A minibinder for a Bacillaceae DUF2553 family protein

A tryptophan sits on a strand of our target, a DUF2553 family protein from Bacillaceae, and offers its broad ring to a partner. Around it lie polar strand residues and loops rich in acidic side chains. Facing this site is a 75-residue minibinder, made of a long loop and two helices.

The target sequence: MTKDQFKVFQNGIHIGEEYNFHYGNNEYWISQDEERFYLTKVKGSVTQEFSTAKQLFEEGKVDGRFICDIYEDIEW

The starting binder: QNLANYPKFPPTKGTRASLERRLARWERRHAYLRLRLAGLRRQYGADSLAARRAQSQVDTTAVVAAQLREVIRAQ

Computed backbone of the complex, before any changes:
């Protein structure tokens, strides 16, 4: 995705959206409930939990990389 | 088709109204991804990497929607 699309993606999660996406050969989803935000690798059922969307985007890892370092290769 | 290979959608707490809004969002995403899948299949073929990835996304959204429906029904 482009940098502008990444801003839309982040804002969407911040305001309540949930998305699935691909990075490499793996699919992920970002979800949330009233308490937490979750980053899940679909295959293998690995889930990272965060208290805020900001924490998810600052600390969350996709294939061992921070999302901000690899968002250009994410297909959503 | 089998949901055995999918993780359980992370904890789904919330009011019925909140859960219904989440379900509606995932249903809209599912519909969008089905249209995108059809386009990718026409453009690149059903066996292309792009079409297979889009198919996986469609399947994932169907699983998520089904899990949300069950949580809502159980309330």
């Amino acid at each position: 995705m482009t940098k502008d699309q990444f801003k839309v993606f982040q804002n969407g999660i911040h305001i309540g959206e949930e998305y699935n996406f691909h990075y490499g050969n793996n699919e992920y989803w970002i979800s949330q409930d009233e308490e937490r935000f979750y980053l899940t690798k679909v295959k293998g059922s690995v889930t990272q939990e965060f208290s805020t969307a900001k924490q998810l985007f600052e600390e969350g890892k996709v294939d061992g990389r921070f999302i901000c370092d690899i968002y250009e290769d994410i297909e959503w | 088709q089998n949901l055995a290979n999918y993780p359980k959608f992370p904890p789904t707490k919330g009011t019925r109204a909140s859960l219904e809004r989440r379900l509606a969002r995932w249903e809209r995403r599912h519909a969008y991804l089905r249209l995108r899948l059809a386009g990718l299949r026409r453009q690149y073929g059903a066996d292309s990497l792009a079409a297979r990835r889009a198919q996986s996304q469609v399947d994932t959204t169907a699983v998520v929607a089904a899990q949300l429906r069950e949580v809502i029904r159980a309330q």

The structures here are computed, and every verdict on binding is a prediction drawn from a modeled interface, not a measurement. Each step makes replacements in the binder and is compared with the baseline, the best design up to that point.

Step 1. We begin on the first helix with R22T/R25E. Binder R22 forms a salt bridge with target E18 and a hydrogen bond to the Q32 backbone, while binder R25 bonds to the target's G16 backbone and rests against E17. Predicted affinity falls sharply, and the model cannot place the binder reliably. Losing positive charge and adding an acid probably suits this acidic patch poorly.

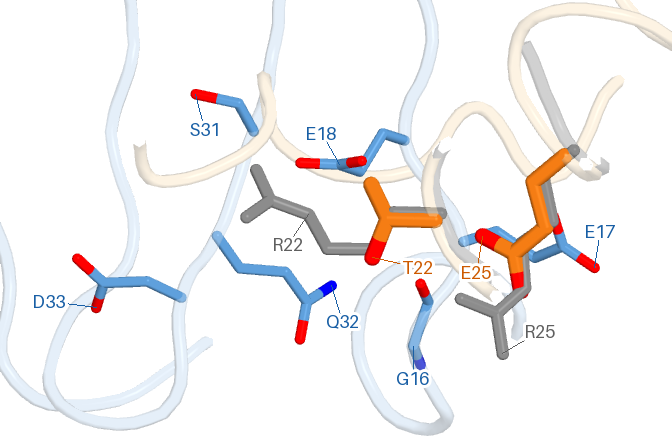
R22T/R25E overlaid on the baseline pose near target G16, E17, E18 and Q32, with old side chains gray, new ones orange and target residues blue. In every panel, a dashed line is a polar contact in that particular model; the text goes by what most predictions agree on, which may be fewer bonds.

Step 2. R22M/R25L exchanges the same arginines, which meet target G16, E17, E18 and Q32, for hydrophobic residues. This is predicted to be severely damaging, and again no dependable pose emerges. No acid is added this time, which suggests that the charge or hydrogen bonding of at least one arginine matters in itself.

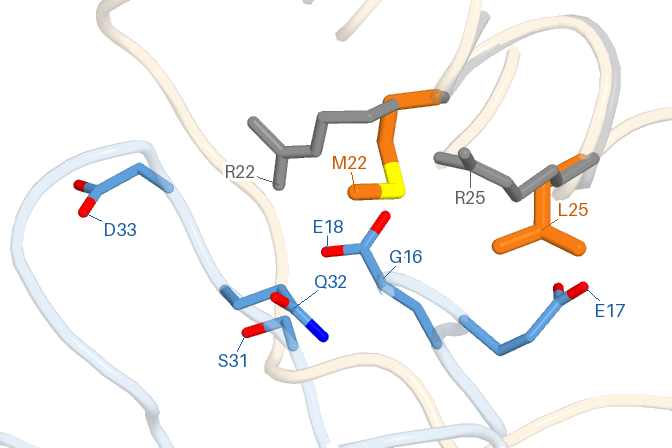
R22M/R25L overlaid on the baseline pose near target G16, E17, E18 and Q32.

Step 3. T15Y/R22N changes a loop threonine that grazes target E34, along with the arginine paired with target E18. Predicted binding is weaker. The binder sits differently, and neither new residue keeps a lasting contact. Asparagine is neutral and probably too short to stand in for arginine. The start remains our baseline.

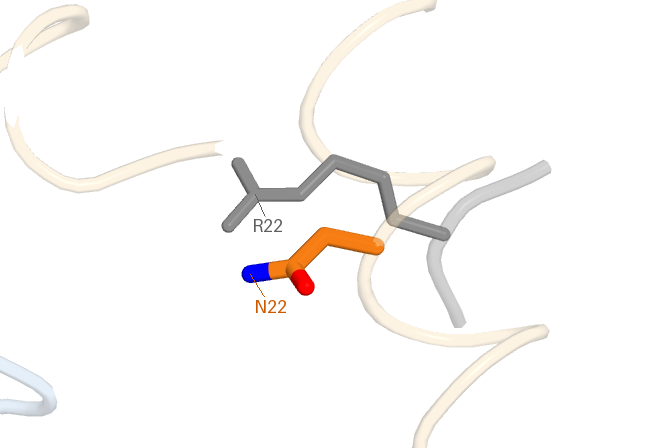
R22N, with the old binder overlaid on the new pose and no target residue near enough to draw.

Step 4. Now consider P7Y/W26L. The loop proline lies against target W29, V42 and S45; the first-helix tryptophan bonds to target E18 and covers E18, Y19 and N20. Predicted affinity rises, and this becomes the baseline. Binder Y7 touches target V42, binder L26 meets target E18 and W29, and binder T61 now reaches target N20 and W29, although some contacts elsewhere are lost. The smaller leucine may let the helices settle around the target's tryptophan, but either replacement could contribute.

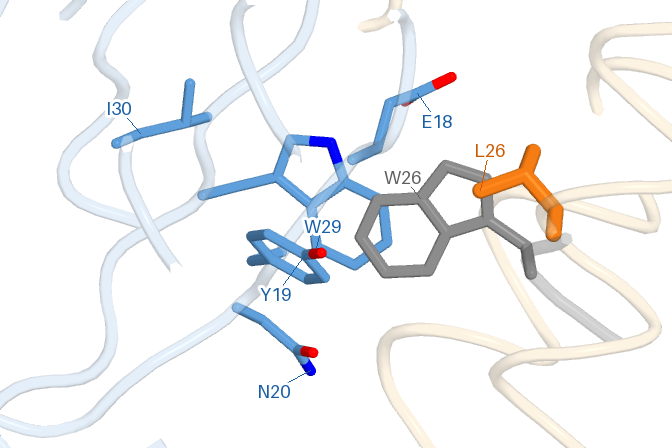
W26L beside target E18, Y19, N20 and W29.

Step 5. In K13H/V64L, the loop lysine starts with a salt bridge to target E35, and the second-helix valine leans on target W29. By the model, the variant is less likely to bind. Binder L64 still meets that ring, and H13 contacts target D33 and E35 without a salt bridge. The lost charge pair may outweigh the binder's new contacts with target E34.

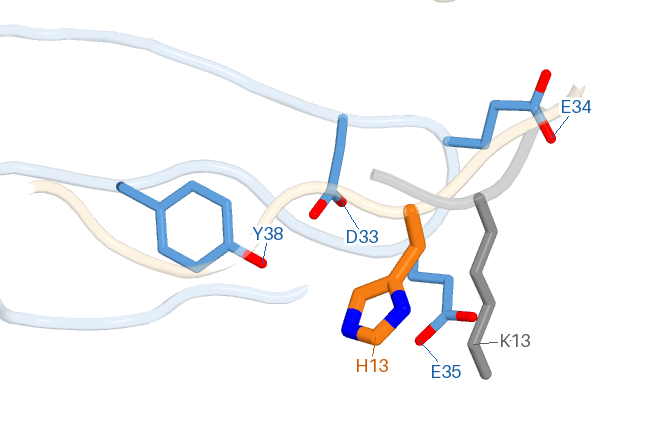
K13H beside target D33, E34, E35 and Y38.

Step 6. K8D/R29L alters a loop lysine that skims target S45 and T47, and a first-helix arginine that lies against target Y19 while bonding to both backbone and side chain of N20. Predicted binding is much weaker, with no trustworthy placement. A leucine side chain cannot make those hydrogen bonds, a plausible cause, though the added acid may share the blame.

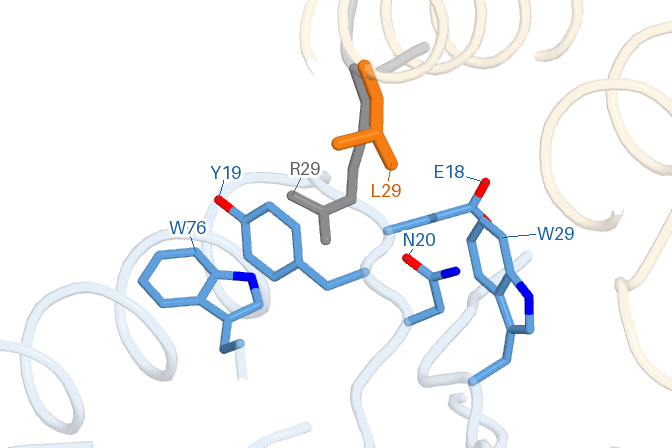
R29L near target E18, Y19, N20, W29 and W76.

Step 7. Y7P/S56Q restores proline where tyrosine touches target V42, and lengthens a second-helix serine bonded to target E27. The pair is predicted to be tolerated, with no clear gain, so the baseline stays. Binder P7 meets target S45, while binder Q56 bonds to target H22. One polar contact seems to substitute for another.

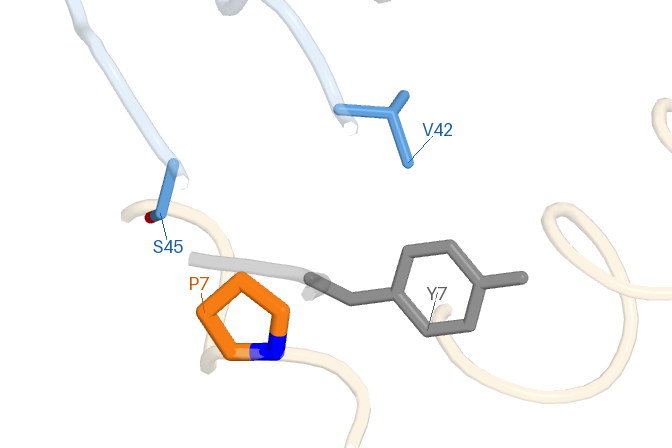
Y7P beside target V42 and S45.

Step 8. With Y6L/V64F, we change a loop tyrosine that brushes target S45 and the valine on target W29. Predicted affinity holds about level, and neither replacement is kept. Each new residue has the same partner as the old, and the binder's loop gains hydrogen bonds to target E34. Extra bulk at binder position 64 apparently fits without adding much.

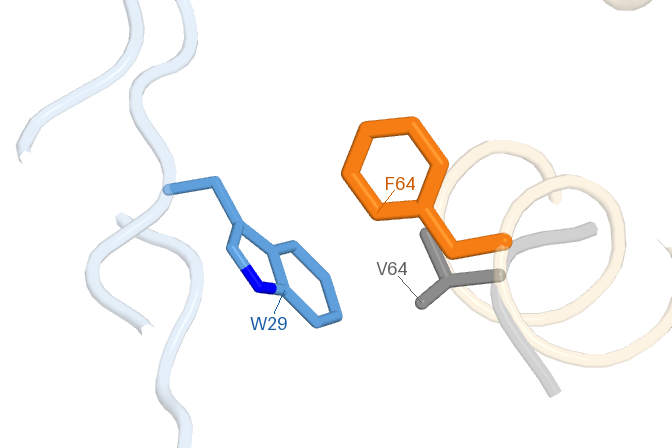
V64F against target W29.

Step 9. G14K/R29Y replaces a loop glycine with no regular partner and the arginine that holds target Y19 and N20. The model finds this variant far less likely to bind and settles on no reliable pose. Tyrosine probably cannot reproduce arginine's hydrogen-bond geometry, although losing a flexible glycine could also strain the loop.

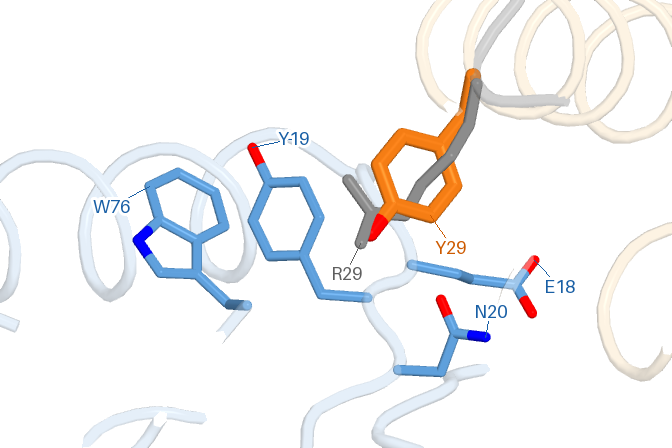
R29Y overlaid on the baseline pose near target E18, Y19, N20 and W76.

Step 10. Y7P/T60R changes the tyrosine on target V42 and a second-helix threonine that bonds to target E27 and touches W29. This is predicted to be advantageous, and both replacements enter the baseline. Binder P7 lies against target V42 and S45. Binder R60 forms a salt bridge with target E27 and stretches over W29 and V42. Arginine plausibly suits this spot because it offers a charge to the acid and a long side chain to the nonpolar neighbors.

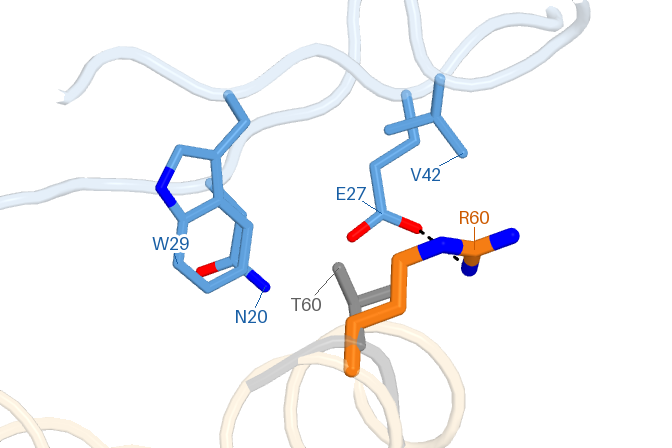
T60R among target N20, E27, W29 and V42.

Step 11. L33S/S56R involves both helices: the leucine lightly touches target N20, and the serine bonds to target E27. Predicted affinity falls steeply, leaving no dependable pose to inspect. The new arginine might crowd binder R53 and R60, or serine might destabilize the first helix. Added positive charge is evidently no guarantee, even on an acidic target.

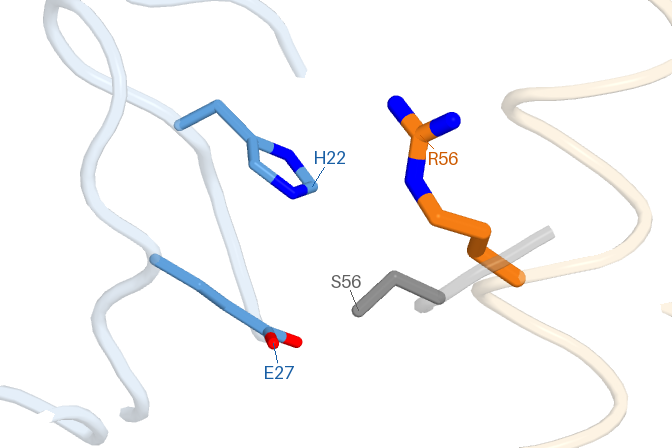
S56R near target H22 and E27.

Step 12. R29L/Q57Y changes residues that both hydrogen-bond to target N20; the arginine also contacts target Y19, and the second-helix glutamine target H22. The combination is predicted to be highly damaging, and the binder's placement is uncertain. As in steps 6 and 9, losing binder R29 accompanies a large setback, which points to its importance without isolating it.

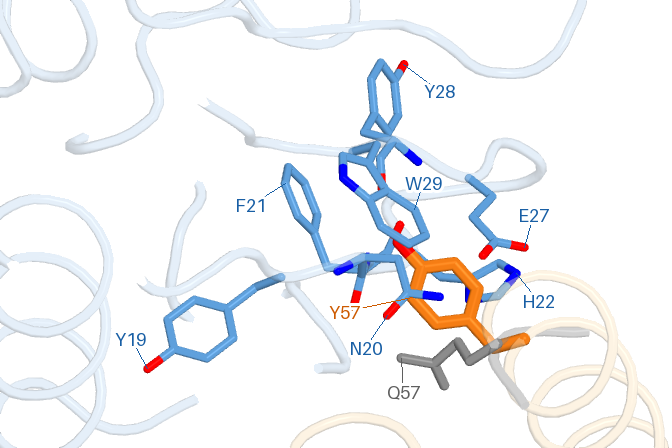
Q57Y overlaid on the baseline pose near target N20, H22, E27 and W29.

Step 13. Back in the loop, P7V/P10S replaces a proline on target V42 and S45 and another on target Y38. Predicted binding is essentially unchanged, and the baseline stands. Binder V7 has no lasting contact and S10 only grazes target E18 and S31, while binder P11 picks up target D33. This stretch appears able to rearrange at little cost.

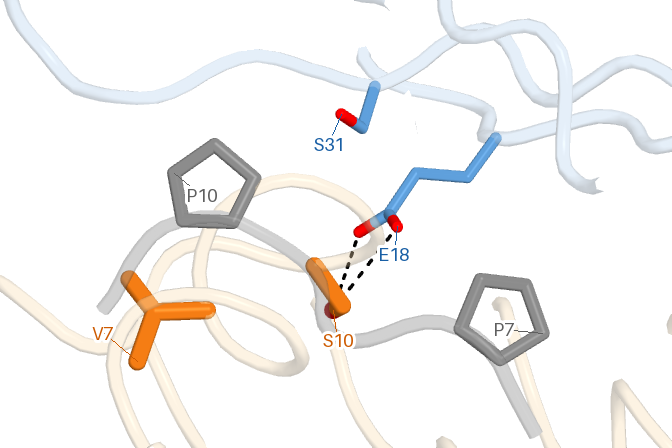
P7V/P10S with target E18 and S31, the old binder overlaid on the new pose.

Step 14. P7W/T61K takes the same proline from target V42 and S45, together with a second-helix threonine bonded to target N20. Predicted binding is far weaker. Binder W7 covers target W29, T40 and V42, and binder K61 reaches the target's E18 backbone and W29. However, binder R29 loses its bonds to target N20, and binder F9 leaves target W29. The larger side chains probably displace contacts worth more than those they add.

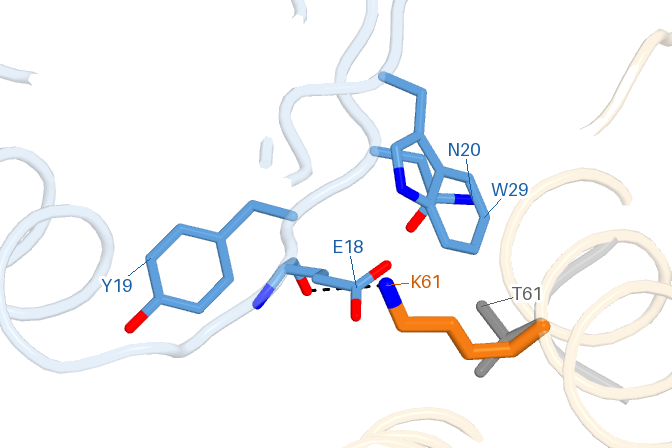
T61K beside target E18, Y19, N20 and W29.

Step 15. In Y6M/R53T, the tyrosine has no regular partner, while the second-helix arginine rests on target H22, bonds to the G24 backbone and pairs with E75. Predicted affinity falls. Binder M6 stays unengaged, T53 keeps only target H22, and binder S56 loses its bond to target E27. Threonine likely lacks the reach for the more distant polar partners.

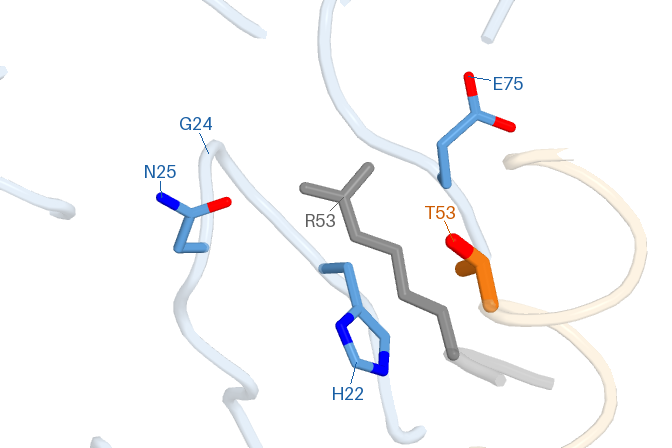
R53T near target H22, G24, N25 and E75.

Step 16. R25S/R53H changes the arginine lying along target G16 and E17, and the one spanning target H22, G24 and E75. This is predicted to be tolerated, though it does not displace the baseline. Binder S25 bonds to target E17; binder H53 keeps target H22 and bonds to N25 and E75. Both positions seem to accept another residue that preserves polar contacts, hinting that binder R22 is the greater loss in steps 1 and 2.

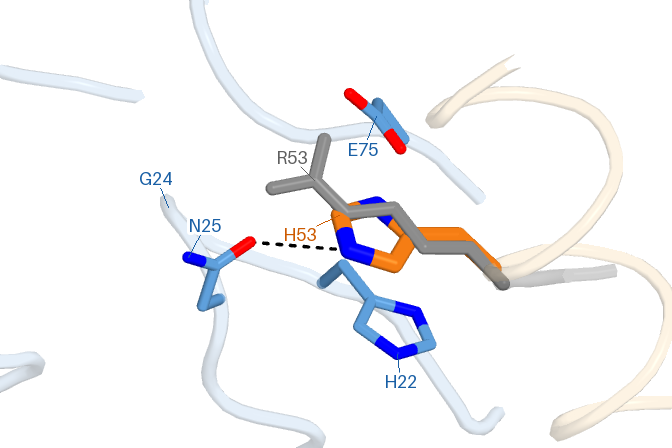
R53H near target H22, G24, N25 and E75.

Step 17. Y6S/A50K changes a loop residue and a second-helix residue, neither in regular contact with the target. Predicted binding is stronger, and we carry both forward. Binder K50 forms a salt bridge with target E75, while binder S6 just brushes target T47. Binder P11 takes over target Y38 from binder P10 and also meets target S31. The new charge pair is a likely contributor, though the loop's shift may help too.

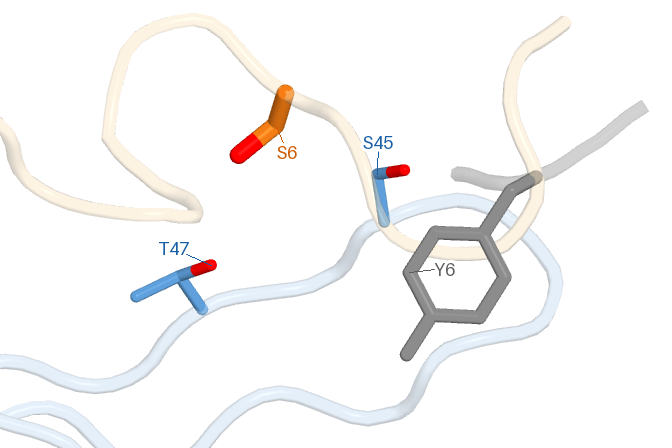
Y6S near target S45 and T47, the old binder overlaid on the new pose.

Step 18. On the first helix, R22E/R36K replaces the arginine paired with target E18 and another bonded to the target's W76 backbone. By the model, binding becomes much less likely. Binder K36 preserves the backbone bond, but E22 puts a negative charge next to target E18. Turning attraction into repulsion is the simplest explanation.

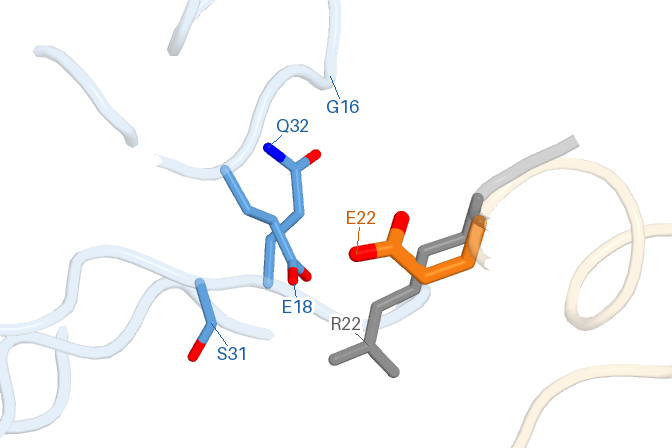
R22E near target G16, E18, S31 and Q32.

Step 19. K8D/R60T changes a loop lysine, now without a regular partner, and the arginine across target E27, W29 and V42. The pair is predicted to be damaging and is not kept. Binder D8 makes no lasting contact; T60 still meets target E27 and W29, but the salt bridge and the reach to V42 are gone. This mirrors step 10 and supports arginine here, though the added acid may also cost something.

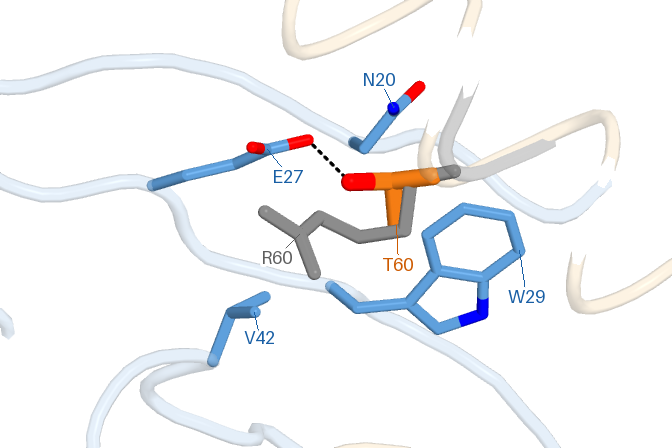
R60T among target N20, E27, W29 and V42.

The best design overall is the one from step 17. It differs from the start by Y6S/W26L/A50K/T60R, and its predicted binding is much stronger, with a confidently modeled interface.

Its sequence: QNLANSPKFPPTKGTRASLERRLARLERRHAYLRLRLAGLRRQYGADSLKARRAQSQVDRTAVVAAQLREVIRAQ

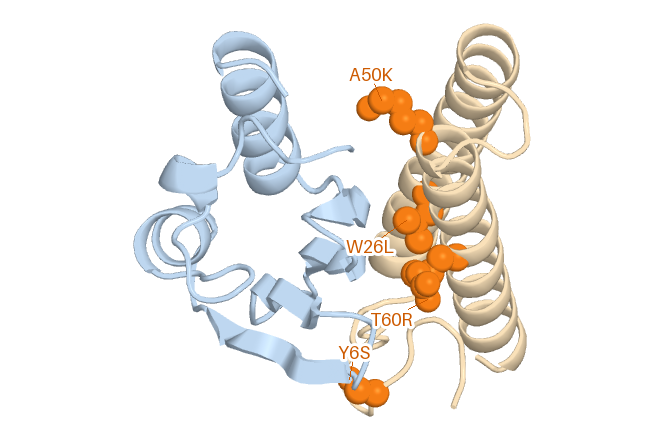
The whole final complex, with the target pale blue, the binder pale orange and the side chains that differ from the start as orange spheres.

So what does this target want? The predictions favor positive side chains placed against particular acids: binder R22 at target E18, binder R60 at target E27, binder K13 at target E35, and binder K50 and R53 at target E75. They also favor hydrogen bonds around target N20, supplied by binder R29, Q57 and T61. Target W29 is best covered by binder F9, L26, the long side chain of R60 and a hydrophobic residue at position 64.

There is more freedom at binder positions 6, 7 and 10, and positions 25, 53 and 56 accept some alternatives that keep a hydrogen bond. Because the replacements come in pairs, these assignments remain inferences. The predictions argue most consistently against removing binder R22 or R29. They also discourage acids facing the target's acids, a side chain at binder position 53 too short to reach target E75, and added bulk or charge that disturbs the bonds to target N20.